Client: The target is a SiaC family regulatory phosphoprotein domain-containing protein from Cytophagales, possibly just one domain of it. Its site combines aromatic loops and strands, an acidic patch and a helix near the C-terminus. The binder is a 93-residue minibinder.

Target sequence: MNTLFIQNPDNLSIPDVVLDVKSGKCTISGNSYMENACNFYQTILDWLTIYTRKYQRKMQWDFHLGYYNSSSKKGLTNIIRKLSDYQSSGGQIEVNWYYFKDDLDMLEDVEDLMAYYQFKINAIAYATTYQETWLAKHKKTRALA

Starting binder: MSRDRSTPAGRARRARIKEVAFRILLELRAKYKREKGVTSPILRLTEEEVDEIVAEALRRLSERFGLSDEEVEELREWIVNKLFNNMNVRILQ

Backbone model:
Amino acid sequence: MNTLFIQNPDNLSIPDVVLDVKSGKCTISGNSYMENACNFYQTILDWLTIYTRKYQRKMQWDFHLGYYNSSSKKGLTNIIRKLSDYQSSGGQIEVNWYYFKDDLDMLEDVEDLMAYYQFKINAIAYATTYQETWLAKHKKTRALA
Amino acid sequence: MSRDRSTPAGRARRARIKEVAFRILLELRAKYKREKGVTSPILRLTEEEVDEIVAEALRRLSERFGLSDEEVEELREWIVNKLFNNMNVRILQ
């Protein structure tokens, strides 16, 4: 089986995907704004089914998501379910989910997944200094009608 | 005070608003990219251009959803995060 690459640098609505067979390092990054994400995420789920049946390697999953819509959330949930199932069968999994510190809806989604599947996800907050300075500046001008 | 935020109806409203917001941001970003002739993944804008995108996005969202002042401020922060962290917008120096 081959490493899965999906990269669309000019389309901000489709995430980049790298699922590396040899290392077990898997990343999904960017935005997922597809009206019907089922086929896209099924490709990832099919890869996982083959990989977990063929190998007993440690996997590290890193999620660097910006925005994802409801159809994408369903696909992401199915990925977490498969990783939880693999861990329950004795597989080694580490999941790191990066979120912007003020994106409380995304944090809540991650916490819901952890609670529902009893599955550890390392939720890692990030921020940028420029963004905070810009927000502070523009709060002074927020009364623009 | 996150009571409205934690209810299923409140969460569904925020999700619906954010889905429309993301589409508007993609449209506005594409407009500025075309006007500037930018072909790279990074879009460099002046502070005034970022202000224009944020203001226009909020105007359209308020017209469609009837946003409260609190919703406008929360959505402004969310929009700014998406532009800089997820849509490769940078400030021209």
């Amino acid at each position: 089986m081959n490493t899965l690459f999906i990269q669309n640098p000019d389309n901000l609505s489709i995430p980049d995907v790298v699922l590396d067979v040899k290392s077990g390092k898997c990343t999904i990054s960017g935005n997922s704004y597809m009206e019907n994400a089922c086929n896209f995420y099924q490709t990832i789920l099919d890869w996982l089914t083959i990989y977990t049946r063929k190998y007993q390697r440690k996997m590290q999953w890193d999620f660097h998501l910006g925005y994802y819509n409801s159809s994408s959330k369903k696909g992401l949930t199915n990925i977490i379910r498969k990783l939880s199932d693999y861990q329950s069968s004795g597989g080694q999994i580490e999941v790191n989910w990066y979120y912007f510190k003020d994106d409380l809806d995304m944090l809540e989604d991650v916490e819901d997944l952890m609670a529902y599947y009893q599955f550890k996800i390392n939720a890692i907050a990030y921020a940028t200094t420029y963004q905070e300075t810009w927000l502070a500046k523009h709060k002074k001008t927020r009364a623009l009608a | 005070m996150s009571r409205d935020r934690s209810t299923p109806a409140g969460r569904a409203r925020r999700a619906r608003i954010k889905e429309v917001a993301f589409r508007i941001l993609l449209e506005l970003r594409a407009k500025y990219k075309r006007e500037k002739g930018v072909t790279s993944p990074i879009l460099r804008l002046t502070e005034e251009e970022v202000d224009e995108i944020v203001a226009e996005a909020l105007r359209r969202l308020s017209e469609r959803f009837g946003l409260s002042d609190e919703e406008v401020e929360e959505l402004r922060e969310w929009i700014v995060n998406k532009l800089f962290n997820n849509m490769n917008v940078r400030i021209l120096q």

How do they meet?

Consultant: All structures and binding outcomes here are computed, not measured. The binder's helix 2 pairs basic side chains with the target's D105, E108, D109 and D112, and lays F22 and L26 against the target's Y33. Helix 4 runs past the target's G66, Y67 and F100, and joins helix 3 against the target's W134. Each mutant is made from, and compared with, the best design so far, called the reference.

Client: How does L26R/E73L rate as a modification?

Consultant: Most likely harmful to predicted binding. L26 in helix 2 touches the target's L12 and Y33, whereas arginine keeps only Y33. Position 73 in helix 4 has no stable contact either way, so the lost hydrophobic packing is the likelier cause.

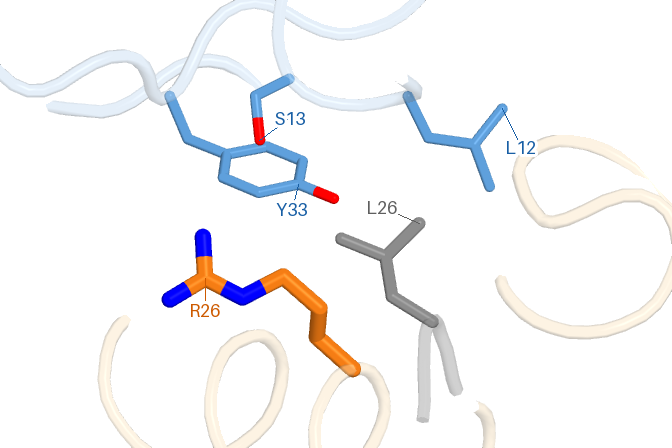
Binder L26R near target L12, S13 and Y33, with the old side chain gray, the new one orange and target residues blue. Each close-up shows one of several predicted models, with close polar atoms joined by dashes; a bond that most other predictions lack is treated as absent in the text.

Client: Up, down or flat: how does R29E/E77D affect binding?

Consultant: Down, in the prediction. Helix 2's position 29 loses the target's L12, as does the binder's L26. In helix 4, the shorter acid at 77 still sits near the target's like-charged D102. A looser hold on L12 may explain the decline.

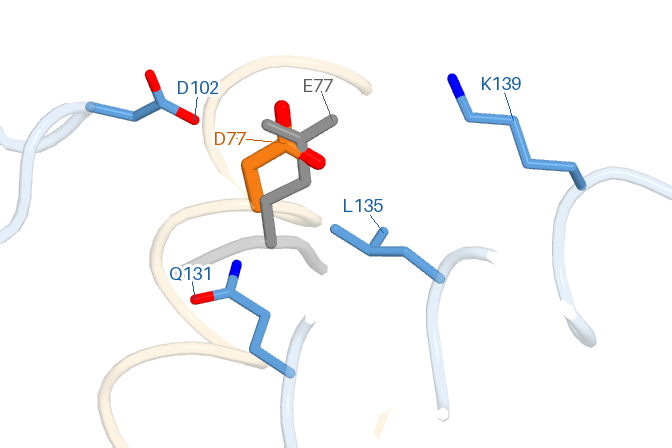
Binder E77D with target D102, Q131, L135 and K139.

Client: What does R11D/R29Q do to affinity?

Consultant: Predicted affinity decreases sharply. The mutant cannot be placed reliably, so its contacts are unknown. R11 in helix 2 forms salt bridges with the target's E108, D109 and D112, and aspartate would plausibly repel them, though R29Q may contribute.

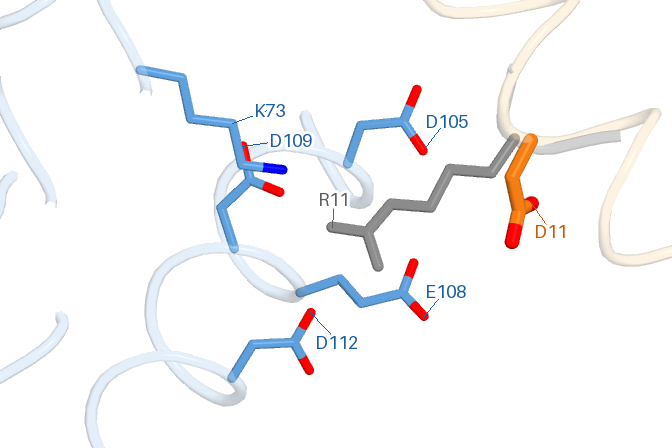
Binder R11D, overlaid on the reference pose, near target D105, E108, D109 and D112.

Client: Summarise the binding consequence of R23K/D51E/F84L.

Consultant: Enhanced binding is predicted, and this becomes the reference. The longer E51 in helix 3 keeps a hydrogen bond to the target's H138 and now rests against it too. K23 in helix 2 touches the target's Y33 without arginine's hydrogen bond, while L84 in helix 4 keeps the target's Y130 but leaves W134. No single mutation can take the credit.

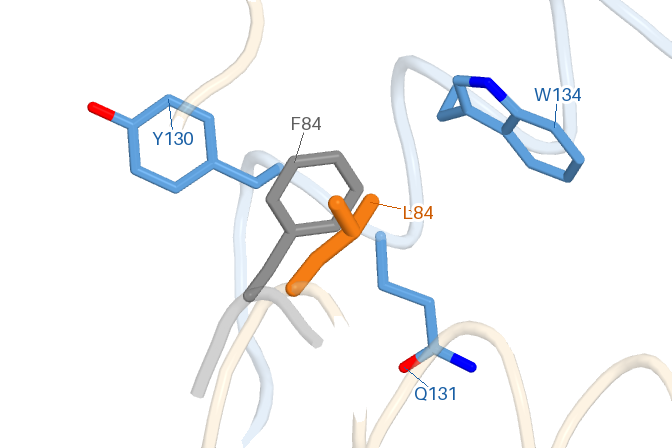
Binder F84L beside target Y130, Q131 and W134.

Client: How would you rate L26F/E51K/N85H?

Consultant: Harmful, by the prediction. F26 retains leucine's partners, but K51 trades the target's H138 for W134 and L135, and H85 in helix 4 trades the target's T128 for Y126. The binder shifts, perhaps because both positions lose their hydrogen bonds.

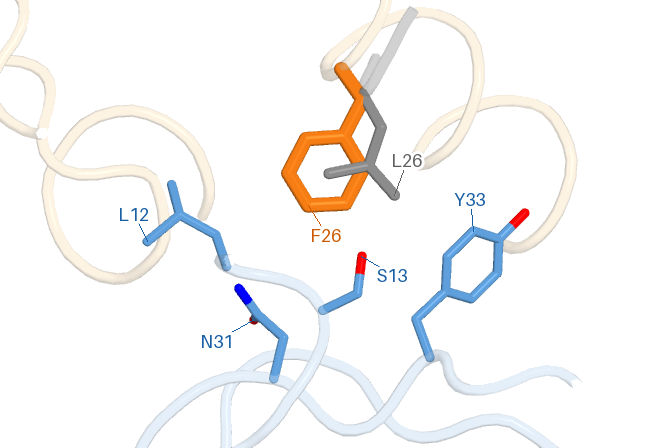
Binder L26F with target L12, S13, N31 and Y33.

Client: Is binding up, down or flat with L26K/E51S?

Consultant: Down, as modelled. K26 hydrogen-bonds to the target's S13 instead of lying against L12 and Y33. S51 still bonds to the target's H138 but no longer nestles against it. Polar contacts seem a poor substitute for that packing.

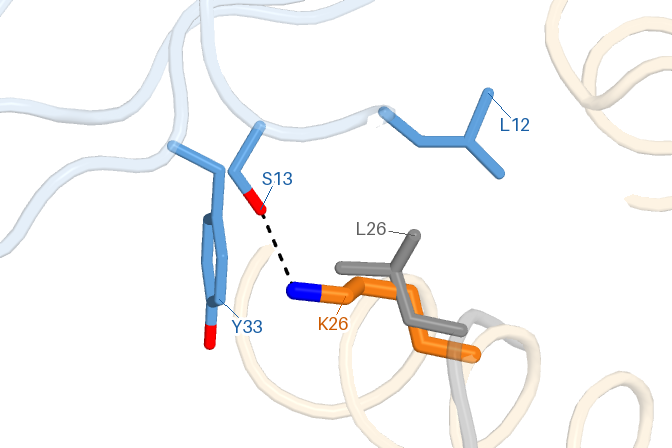
Binder L26K near target L12, S13 and Y33.

Client: Evaluate the effect of R29H/K82I on affinity.

Consultant: Computed affinity increases, so both mutations join the reference. H29 still touches the target's L12. In helix 4, I82 stays against the target's G66 but gives up lysine's hydrogen bond there, along with the Y67 contact and D103 salt bridge. The binder's K18 and W78 now engage that aspartate, which may compensate, although neither mutation is tested alone.

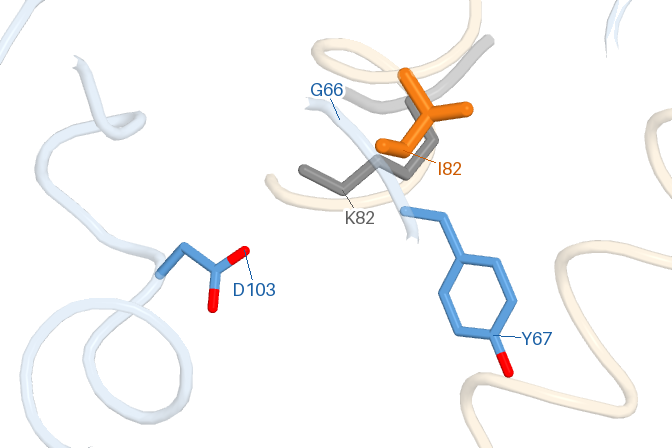
Binder K82I with target G66, Y67 and D103.

Client: What does V50I/E77D mean for binding?

Consultant: Essentially unaltered binding is expected, so the reference stays. Although larger than valine, I50 in helix 3 only grazes the target's W134. D77 exchanges the target's L135 and a K139 salt bridge for F100 and a backbone hydrogen bond to Q131. Gains and losses may cancel.

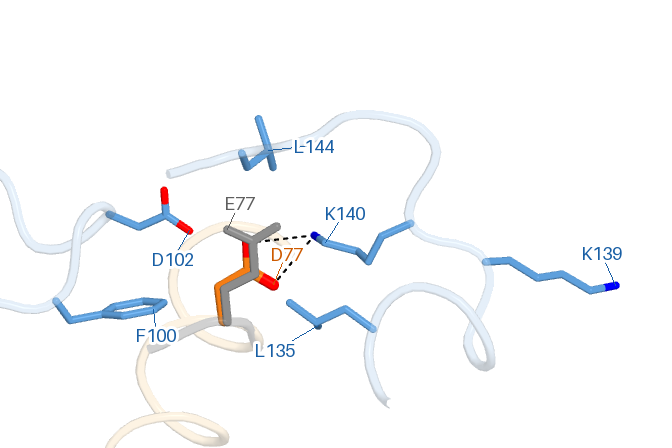
Binder E77D among target F100, D102, L135 and K139.

Client: Rate R5E/R11G/K23G for me.

Consultant: Most likely harmful, the prediction says. Position 5 in helix 1 loses the target's L104 and D105, and position 11 loses its salt bridges to the target's D105, E108 and D109. Position 23 hardly reaches the target's Y33 either way, which points toward lost charge pairing, though glycines can also destabilise a helix.

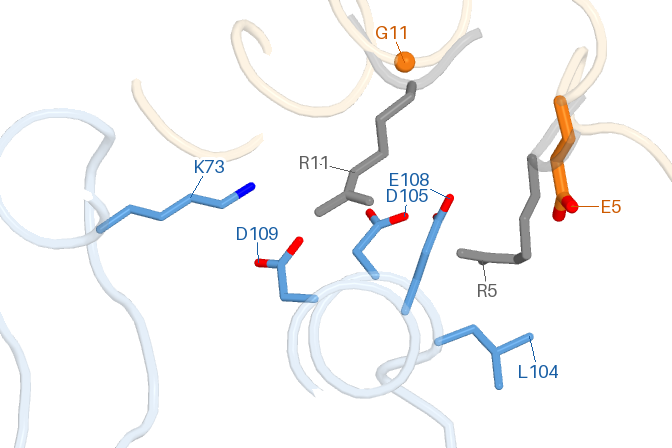
Binder R11G and R5E near target L104, D105, E108 and D109.

Client: Which way does binding go with F22R/E51F/N85R?

Consultant: Far down, as computed, with no dependable placement of the binder. In the reference, F22 lies against the target's N31, Y33 and Y67, while E51 and N85 hydrogen-bond to the target's H138 and Q131. All three change chemistry drastically, so the blame cannot be assigned.

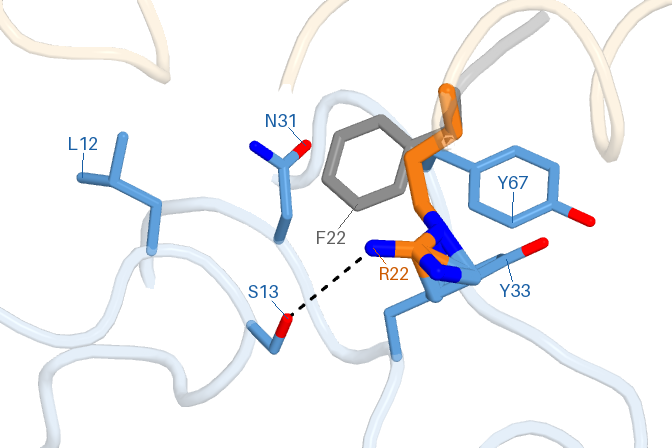
Binder F22R with target N31, Y33 and Y67.

Client: How does P41S/V80L affect affinity?

Consultant: There is no discernible effect on predicted affinity, and neither mutation is kept. Loop position 41 still meets the target's P9, and L80 in helix 4 covers the target's Q131, W134 and L135 as valine does. That surface apparently accepts either aliphatic side chain.

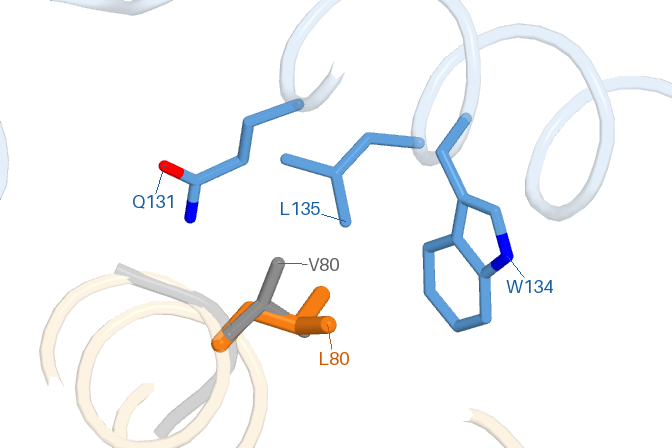
Binder V80L beside target Q131, W134 and L135.

Client: Sum up the consequence of L26R/N86D.

Consultant: Reduced binding is predicted. R26 hydrogen-bonds to the target's S13 and keeps Y33, but again loses L12. D86 in helix 4 preserves the contacts with the target's N31 and G66, so position 26 is the stronger suspect, though the new charge at 86 could matter.

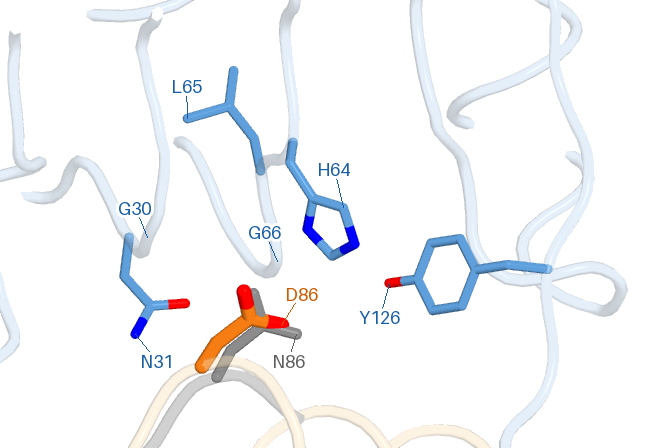
Binder N86D near target N31, H64 and G66.

Client: How does N81H/I91V rate?

Consultant: Most likely neutral for modelled binding, leaving the reference unchanged. H81 in helix 4 keeps the target's F100 and Y126 and adds a hydrogen bond to Q131. The shorter V91 in strand 2 loses the target's Y130, possibly offsetting that gain.

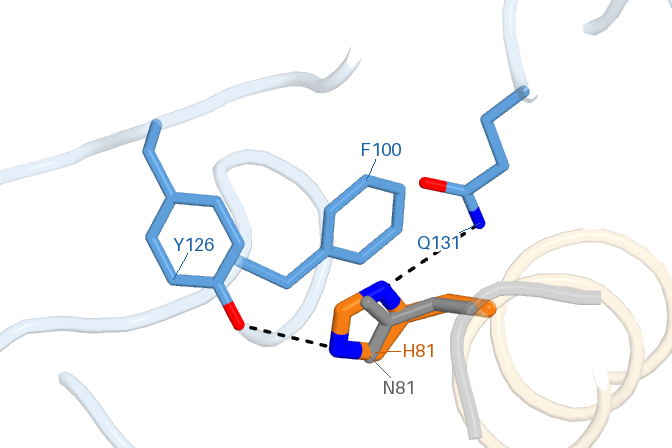
Binder N81H with target F100, Y126 and Q131.

Client: Up, down or flat for E19K/E73I?

Consultant: Flat in the prediction, so neither is carried forward. K19 in helix 2 merely brushes the target's Y33 and Y67, and I73 drops a faint contact with the target's K139. The binder's R5 contacts and E51 hydrogen bond also go, so the contacts do not explain the tie.

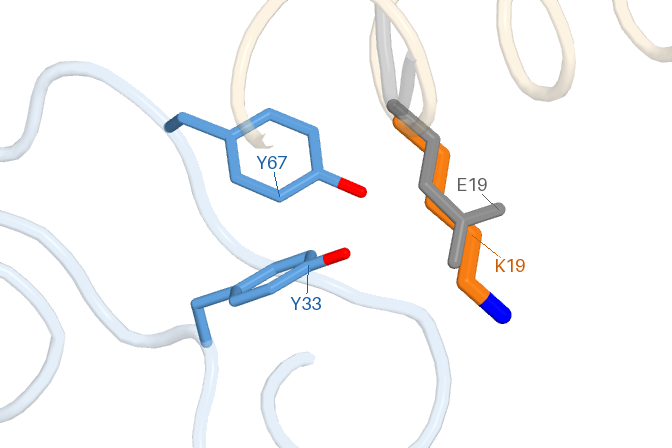
Binder E19K beside target Y33 and Y67.

Client: Evaluate F22L/K23L/T39V for affinity.

Consultant: No discernible change is expected, and the reference stands. L22 reaches the target's N31, Y33 and Y67 as phenylalanine does, L23 settles against Y33, and loop residue V39 loses a marginal contact with the target's D10. A ring at 22 appears dispensable, at least in this combination.

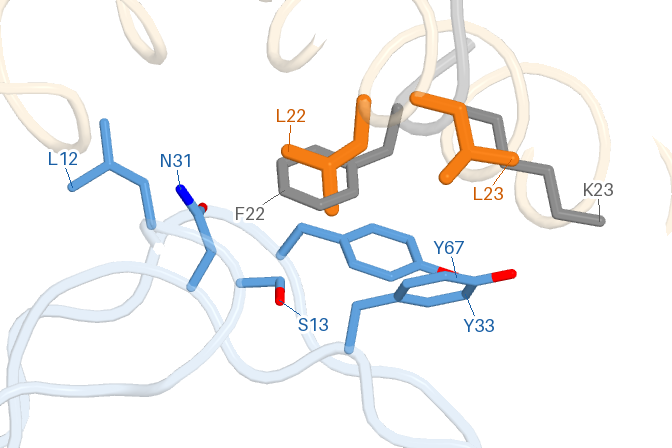
Binder F22L and K23L near target N31, Y33 and Y67.

Client: What is the binding consequence of E19A/L26Q/N86D?

Consultant: Greatly reduced binding is predicted. Q26 leaves the target's L12 and Y33 for a hydrogen bond to S13, and A19 scarcely reaches that tyrosine. D86 adds a hydrogen bond to the target's G66 backbone, while the binder's I91 loses the target's Y130. Uncovering Y33 from both positions may explain the severity.

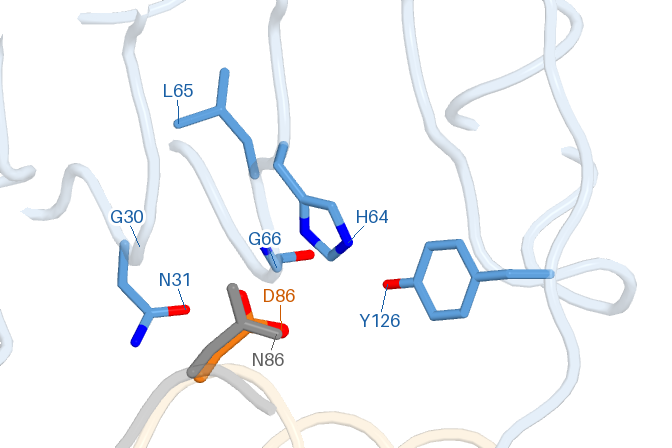
Binder N86D with target N31, H64 and G66.

Client: Which design comes out best overall?

Consultant: The one carrying R23K/R29H/D51E/K82I/F84L. It is predicted to bind far better than the start, with a confidently modelled interface.

Final binder: MSRDRSTPAGRARRARIKEVAFKILLELHAKYKREKGVTSPILRLTEEEVEEIVAEALRRLSERFGLSDEEVEELREWIVNILLNNMNVRILQ

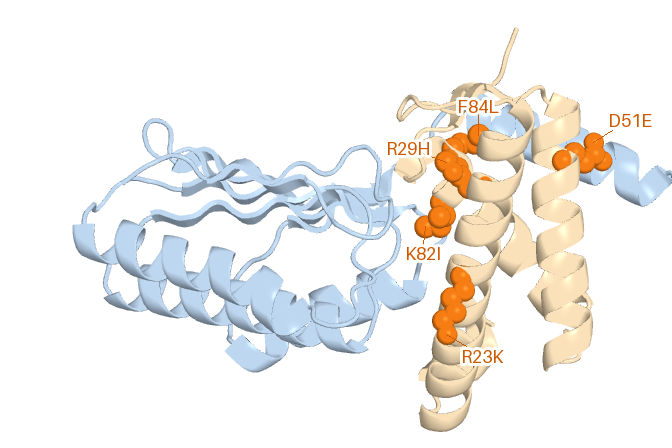
The whole final complex, with the target pale blue, the binder pale orange and side chains that differ from the start as orange spheres.

Client: So what does this target want from a binder?

Consultant: The predictions favor basic side chains facing the target's acidic patch, supplied by R5, R11, R14 and K18. Both mutants lacking R11 fare worse, though each carries other mutations. They also favor hydrophobic cover over the target's L12, Y33 and Y67, with phenylalanine or leucine at binder position 22 and leucine at 26. Every mutant replacing L26 declines, even the phenylalanine one, although none changes it alone. Histidine or arginine at 29 maintains contact with the target's L12.

Along the target's C-terminal helix, they favor glutamate at binder position 51 for the target's H138, valine or leucine at 80, and leucine at 84. Isoleucine suits 82, beside the target's G66, while the binder's N81, N85 and N86 supply hydrogen bonds. The predictions argue against an acid or glycine at 11, charged or polar residues at 26, and combinations that put arginine at 22 or disrupt the hydrogen bonds at 51 and 85 together.